The binder covers a largely helical patch on a DUF4351 domain-containing protein from Desulfobacter, where hydrophobic side chains lie beside acidic ones. The binder is a nanobody, numbered sequentially along its chain. Every structure and effect on binding described here is computed, not measured.

Target sequence: MTLAEKTKNEGRLEGEIKGLKEAIELGIILKFPGDIDTVMAKVNKIDDLGTLKEIKETIKAAQDISEIMALLK

Starting nanobody: QVQLVESGGGLVQAGGSLRLSCVVSGSVLRVLAMGWYRQAPGKQRELVAAILRGDIIYYVDSVKGRFTISKDNAKKTVYLQMNSLKPEDTADYFCNLIYDDGRVQEVWGQGTQVTVSS

This is the structural model for those sequences.
């Protein structure tokens, strides 16, 4: 992998992470707005794509904020 | 105390443009989200575009590149510029505000009808 390819991949990854965090923030505001500060303080420290995708999908089905909080360790 | 009043709807030909306005009256301490929803007859209300805290902007996929949400804090107004309108954009458009004044509150406008003729 060239330096140019590595730099492009890092930019794409950073964009995907940002997009997932924005989608999570939207989902929490719509479903659990009273928890927005607590949740996003933890979510903003997460850089793992798999974890962020799981949080996003869990928000869709969650009936209780505790389901989201269990993913935030 | 907080009220939202929409305007700018109407009848327009496909390919045309409209600009919706939503004026916020009353004092709002902390805005979490401001946005536009729409509801076509027989369908569920759907989120179209929103400005979240931190000025994060969301669009539903079907309007990306055609609609632009913006705000004017001095006028306490949020706008939806709708370009390249299609018949499937026909709906009642509602302004929504979610804010925190010690507890989370949600306010809706009365709606403004957009009709796009083919």
């Amino acid at each position: 992998m060239t330096l140019a390819e590595k730099t492009k991949n890092e930019g794409r990854l950073e964009g995907e992470i940002k997009g997932l965090k924005e989608a999570i923030e939207l989902g929490i505001i719509l479903k659990f707005p009273g928890d927005i500060d607590t949740v996003m303080a933890k979510v903003n420290k997460i850089d793992d794509l798999g974890t962020l995708k799981e949080i996003k999908e869990t928000i869709k089905a969650a009936q209780d904020i505790s389901e989201i909080m269990a993913l935030l360790k | 105390q907080v009220q939202l009043v929409e305007s700018g709807g109407g009848l327009v030909q496909a390919g045309g443009s409209l600009r919706l306005s939503c004026v916020v009256s009353g004092s709002v301490l902390r805005v979490l989200a401001m946005g536009w929803y729409r509801q076509a007859p027989g369908k569920q209300r759907e989120l179209v575009a929103a400005i979240l805290r931190g000025d994060i902007i969301y669009y539903v996929d079907s309007v990306k590149g055609r609609f632009t949400i913006s705000k004017d804090n001095a006028k306490k107004t949020v706008y939806l510029q709708m370009n390249s309108l299609k018949p499937e954009d026909t709906a009642d458009y509602f302004c929504n505000l979610i804010y925190d004044d010690g507890r989370v509150q949600e306010v809706w406008g009365q709606g403004t009808q957009v009709t796009v003729s083919s």

In the starting model, the binder's CDR2 places Leu52 against target Glu25, Leu26 and Ile29, and Ile56 against target Glu22. Binder Tyr58 and framework Leu47 both meet target Leu26. Binder Arg53 forms salt bridges with target Glu25 and Asp37 and touches Ile36. In CDR1, Arg30 pairs with target Asp37 and Leu32 rests on target Ile36, while CDR3's Val104 lies on target Pro33. Each step mutates the current lead, initially this design.

## Step 1

Together, L32A, Y58K and V104W are predicted to weaken binding greatly. The variant has no reliable placement on the target, so only the old contacts offer clues. Alanine offers target Ile36 less surface, lysine brings a charge to Leu26, and tryptophan may crowd Pro33.

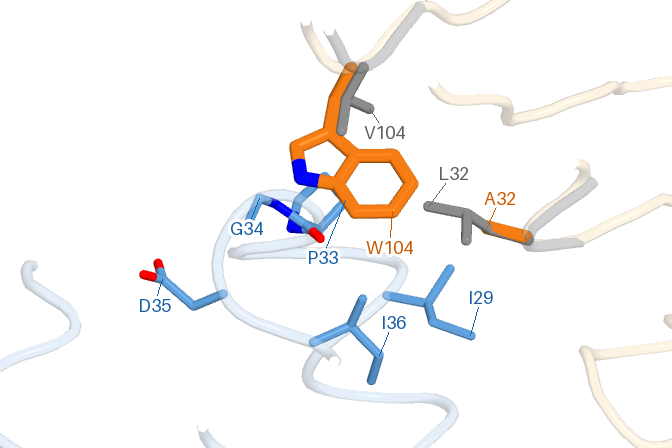
V104W and L32A laid onto the earlier pose near target Pro33 and Ile36, with old side chains gray, new ones orange and target residues blue. Dashes in these pictures mark polar contacts in a single prediction; the description keeps to bonds found in a majority of the models.

## Step 2

For the R30S, R53S, I56R variant, the predicted strength of binding shrinks sharply, and no dependable pose emerges. Serines cannot keep the salt bridges to target Glu25 and Asp37. The new arginine could in principle pair with target Glu22, but the combination shows no sign of benefit.

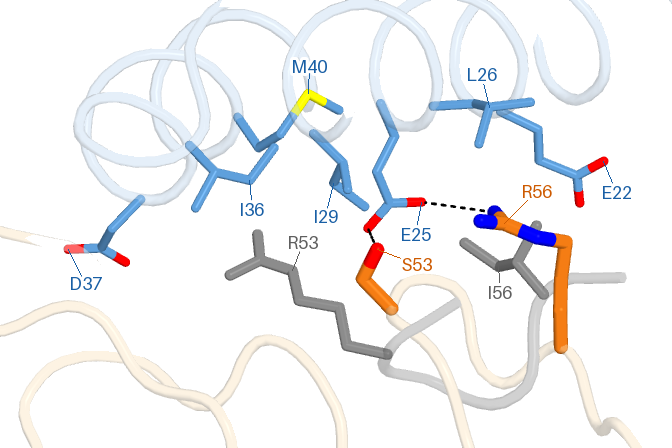
R53S and I56R near target Glu22, Glu25 and Asp37.

## Step 3

With L32G, R53H and Y58V, modelled affinity falls far below the current lead's, and the docking is uncertain. The side chain on target Ile36 disappears, the arginine bridging Glu25 and Asp37 becomes a mostly neutral ring, and the cover over Leu26 shortens. Their separate effects are unknown.

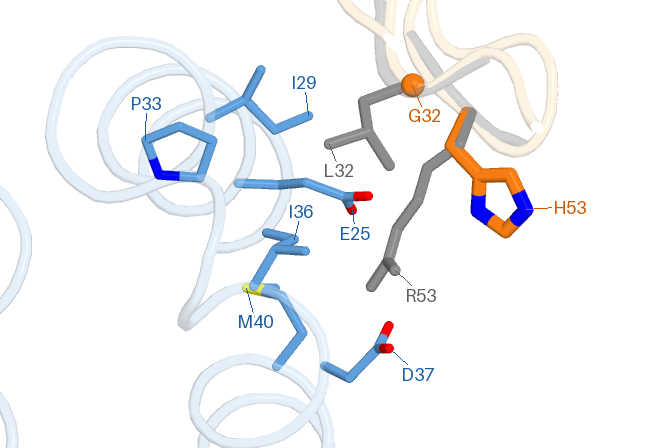
R53H and L32G laid onto the earlier pose near target Glu25, Ile36 and Asp37.

## Step 4

Combining L32F, I98R and V104E is expected to weaken binding severely, leaving no trustworthy pose. In CDR3, Ile98 only grazes target Ile29, Leu30 and Pro33, and Val104 sits on Pro33. Charges plausibly suit this nonpolar area poorly, though the bulkier phenylalanine by target Ile36 may contribute.

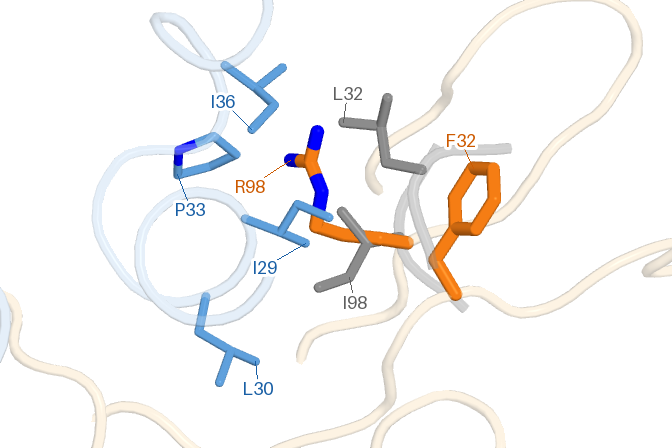
I98R and L32F near target Ile29, Leu30, Pro33 and Ile36.

## Step 5

For R53P, I56R and I57T, computed binding strength drops steeply, with no settled pose. Proline removes the salt bridges to target Glu25 and Asp37 and may constrain CDR2, while arginine replaces the nonpolar contact on Glu22. Binder Ile57 has no consistent target contact to lose.

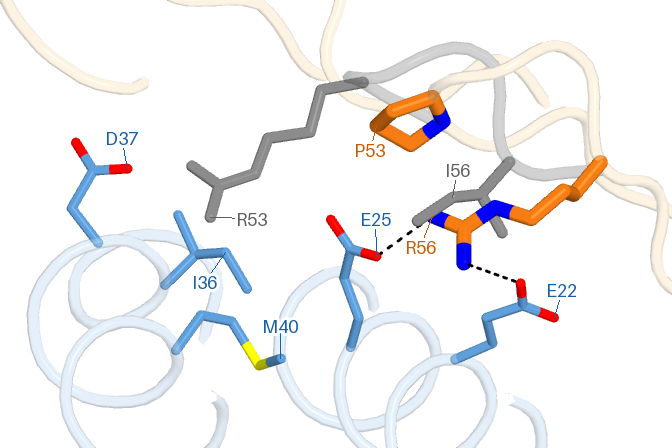
R53P and I56R near target Glu22, Glu25 and Asp37.

## Step 6

Variant R30S, L52F, I56M has a much lower predicted affinity than the current lead and cannot be placed reliably. Serine gives up the pairing with target Asp37. The CDR2 replacements remain hydrophobic, but their shapes may fit differently along target Glu22, Glu25, Leu26 and Ile29.

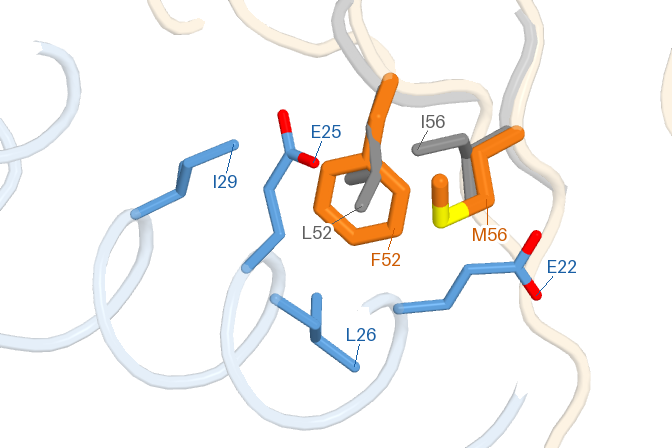
L52F and I56M laid onto the earlier pose near target Glu22, Glu25, Leu26 and Ile29.

## Step 7

L52I, R53Y and I56Y together weaken predicted binding by a wide margin, and the pose is unresolved. The first only moves a branch point in the side chain facing target Leu26. The tyrosines add bulk by target Glu22 and Glu25, and the loss of Arg53's salt bridges is one possible cause.

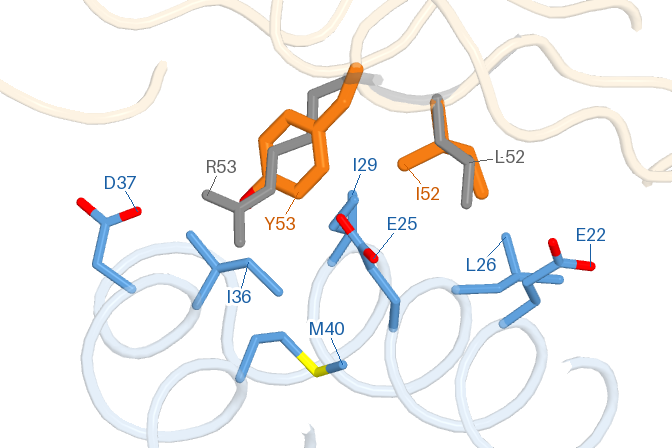
R53Y and L52I laid onto the earlier pose near target Glu25, Leu26 and Asp37.

## Step 8

For the R30Y, L52Y, I56Y variant, expected binding strength shrinks drastically, again without a credible pose. The salt bridge from binder Arg30 to target Asp37 cannot survive, and neighbouring tyrosines may be hard to accommodate over target Glu22 and Leu26. The current lead is still the starting design.

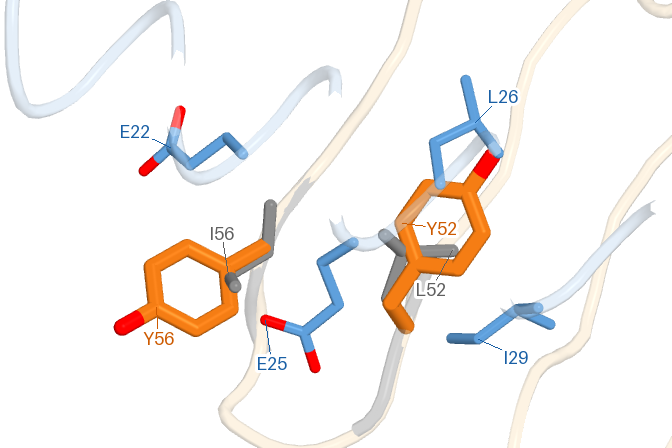
L52Y and I56Y laid onto the earlier pose near target Glu22, Glu25 and Leu26.

## Step 9

With R30S, R53P and V104I, predicted affinity is far below the current lead's, and no clear binding mode appears. The change over target Pro33 is conservative. Suspicion therefore falls on removing both arginines, which seem to help hold this design against the target's acidic residues.

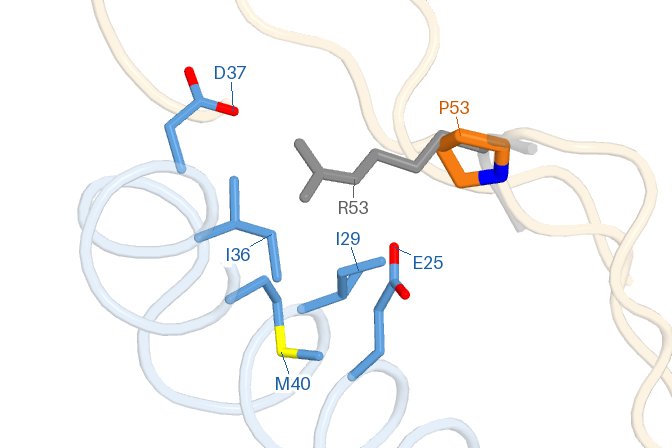
R53P laid onto the earlier pose near target Glu25, Ile36 and Asp37.

## Step 10

L52I, I56W and Y99G together are predicted to improve binding, and this variant becomes the current lead. Trp56 keeps the contact with target Glu22 and extends to Leu26, while Ile52 retains only Glu25. Binder Leu32 gains target Ile29, and position 99 has no stable contact before or after.

The broad tryptophan ring may offset both the reduced packing at 52 and a new, potentially repulsive approach of binder Asp100 to target Asp37, but it is not tested alone.

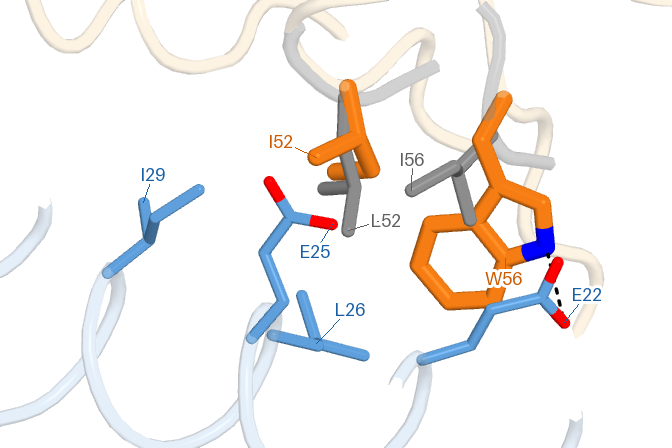
L52I and I56W near target Glu22, Glu25, Leu26 and Ile29.

## Step 11

For I52L, R53S and W56R, modelled binding strength declines sharply, and the pose becomes unreliable. Leucine returns to a position it occupied in the starting complex. The likelier costs are the loss of the tryptophan over target Glu22 and Leu26 and of the salt bridges to Glu25 and Asp37.

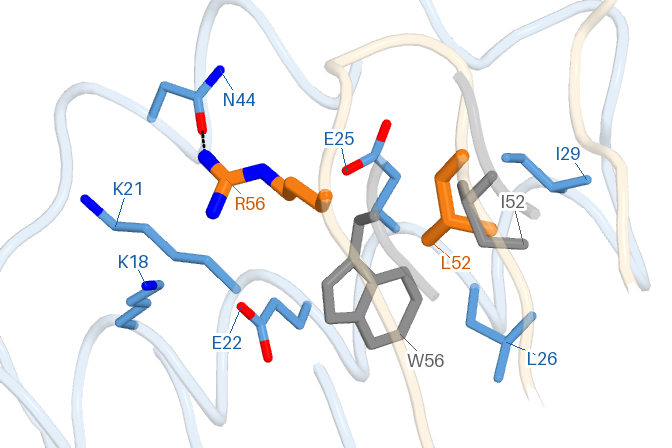
W56R and I52L near target Glu22, Glu25 and Leu26.

## Step 12

Variant R30K, L32E, R53Y falls far short of the current lead in computed affinity and has no convincing pose. Lysine preserves the charge facing target Asp37, but tyrosine cannot replace Arg53's salt bridges. Binder Leu32 lies among target Ile29, Pro33 and Ile36, probably a poor environment for glutamate.

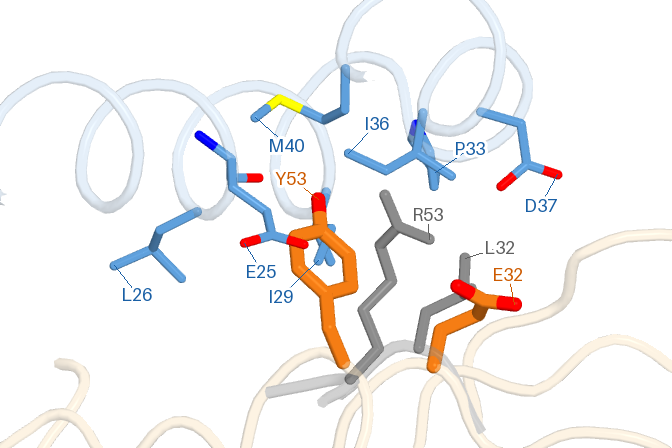
R53Y and L32E laid onto the earlier pose near target Glu25, Ile29, Pro33 and Ile36.

## Step 13

I52H, Y58L and I98F jointly improve predicted binding and are carried forward. The binder shifts on the target. Where Ile52 met only target Glu25, His52 lies against Glu22, Glu25 and Leu26 and hydrogen-bonds to Glu25. Phe98 adds target Pro33 to its predecessor's contact with Ile29, while Leu58 merely brushes Leu26 and Leu30.

Binder Ala33 now meets target Ile29, and Ala50 meets Leu26 and Leu30. Binder Arg30 loses its salt bridge to Asp37, and Leu32 leaves Ile29 and Ile36. Closer packing along the helix appears to outweigh those losses, with histidine supplying both a flat face and a polar partner for glutamate.

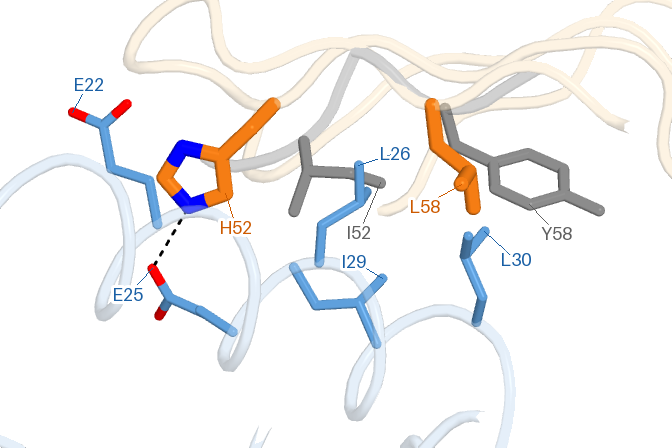
I52H and Y58L near target Glu22, Glu25, Leu26 and Leu30, with the old binder laid onto the new pose.

## Step 14

For the A50P, G54L, V104F variant, the predicted strength of binding shrinks greatly, and its placement is uncertain. Proline may distort the strand where Ala50 meets target Leu26 and Leu30. Leucine replaces a flexible glycine that skims target Lys18 and Glu22, and phenylalanine enlarges the valine now resting on Ile36.

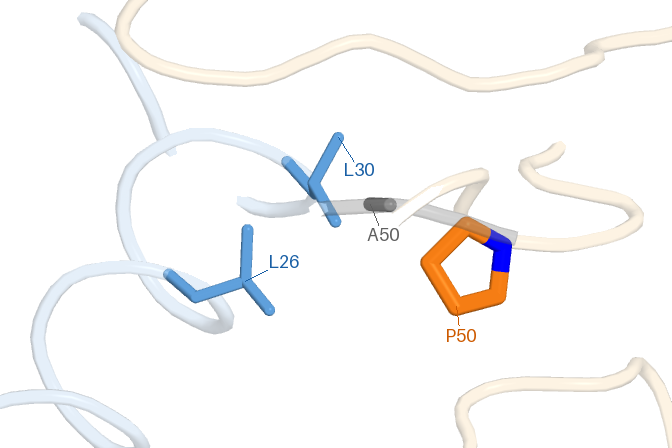
A50P near target Leu26 and Leu30.

## Step 15

With R53H, D55G and G99Y, predicted affinity rises above the current lead's, and the variant takes its place. His53 gives up the salt bridge and only grazes target Glu25. Position 55 stays in marginal contact with target Glu22, and the restored Tyr99 has no lasting target contact. Binder Trp56 gains a backbone hydrogen bond to Glu22.

Removing Asp55 may ease repulsion from Glu22 and let the loop settle, though no mutation is isolated. R53H also appears in step 3, so its effect may depend on the pose and the accompanying mutations.

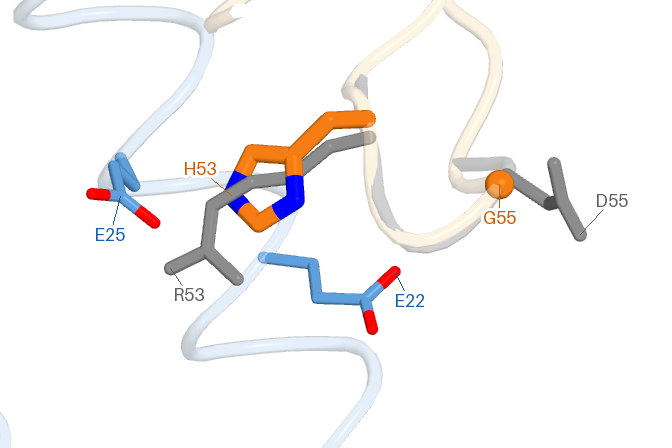
R53H and D55G near target Glu22 and Glu25.

## Step 16

A50L, G55N and W56H together are predicted to weaken binding greatly, although a pose remains. His56 keeps the backbone hydrogen bond and the packing on target Glu22 and Ala23, but loses tryptophan's reach to Gly19. Leu50 still meets target Leu26 and Leu30, and Asn55 only brushes Glu22.

Elsewhere, binder Ala33 loses target Ile29, Phe98 loses Leu30 and Pro33, and Asp100 approaches the like-charged target Asp37. A new backbone hydrogen bond from binder Gly54 to target Lys18 does not compensate. The larger residue at 50 may be propping the surfaces apart.

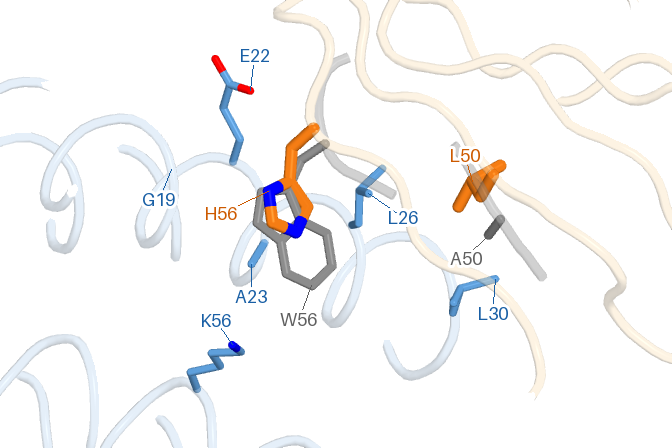
W56H and A50L near target Gly19, Glu22, Ala23, Leu26 and Leu30.

## Step 17

For H52R, W56E and F98W, expected binding strength falls steeply, with no secure pose. Arginine might pair with target Glu25 but lacks histidine's compact shape. Glutamate replaces a broad ring with a negative charge beside target Glu22, and tryptophan may be too large over Ile29, Leu30 and Pro33.

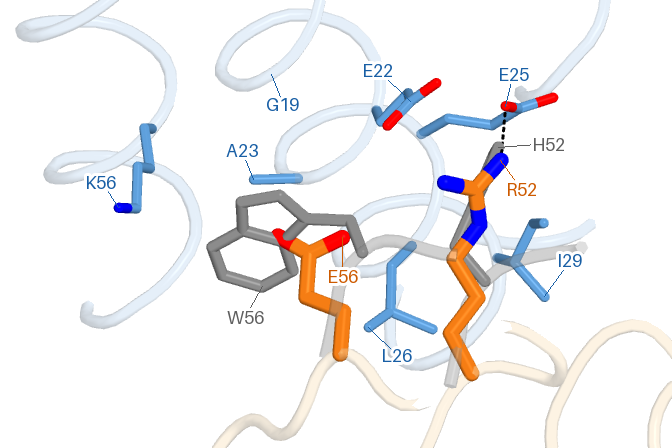
H52R and W56E near target Glu22, Glu25 and Leu26.

## Step 18

Variant W56R, F98I, E106P has far lower modelled affinity than the current lead and no well-defined pose. It removes the aromatic rings over target Gly19, Glu22 and Ala23 and over Ile29, Leu30 and Pro33, a plausible cause. Binder Glu106 makes no regular contact, though proline could reshape CDR3.

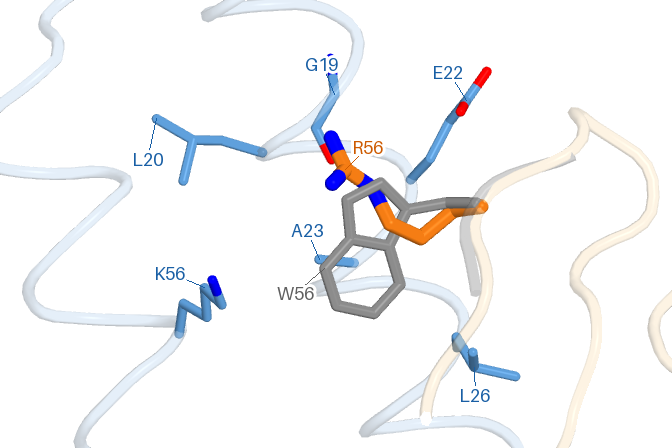
W56R near target Gly19, Glu22, Ala23 and Leu26.

## What the target asks of a binder

The best design comes from step 15. It differs from the start by L52H, R53H, D55G, I56W, Y58L and I98F, has a confidently modelled interface, and is predicted to bind far better.

Final sequence: QVQLVESGGGLVQAGGSLRLSCVVSGSVLRVLAMGWYRQAPGKQRELVAAIHHGGWILYVDSVKGRFTISKDNAKKTVYLQMNSLKPEDTADYFCNLFYDDGRVQEVWGQGTQVTVSS

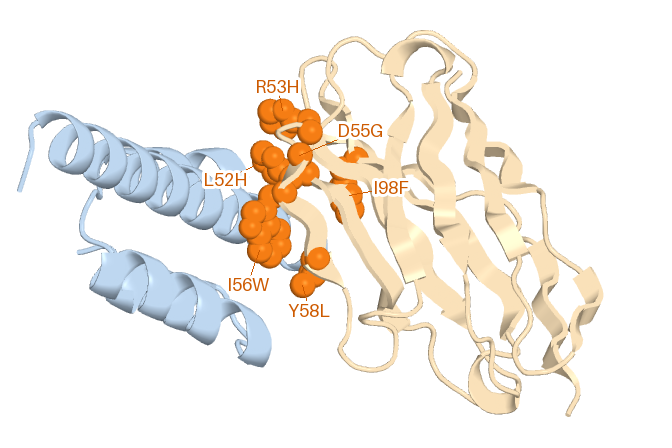
The whole final complex, with the target pale blue, the binder pale orange and side chains that differ from the start as orange spheres.

The predictions favor close packing along the target's helix, with the caveat that mutations are always tested in groups. On the binder, they favor tryptophan at 56 over target Gly19, Glu22 and Ala23, histidine at 52 to cover Leu26 and hydrogen-bond to Glu25, and phenylalanine at 98 over Ile29, Leu30 and Pro33. Small alanines at binder positions 33 and 50 lie against target Ile29, Leu26 and Leu30. Binder Leu47 on target Leu30 and Val104 on target Ile36 complete the nonpolar cover, and glycine at 55 keeps an acid away from target Glu22.

The predictions argue against charged residues at binder positions 56, 98 and 104, and against enlarging 50 or 104. Positive charge is no sure answer to this target's acids: every variant with arginine at 56 fares much worse, and the final design does without the starting salt bridges.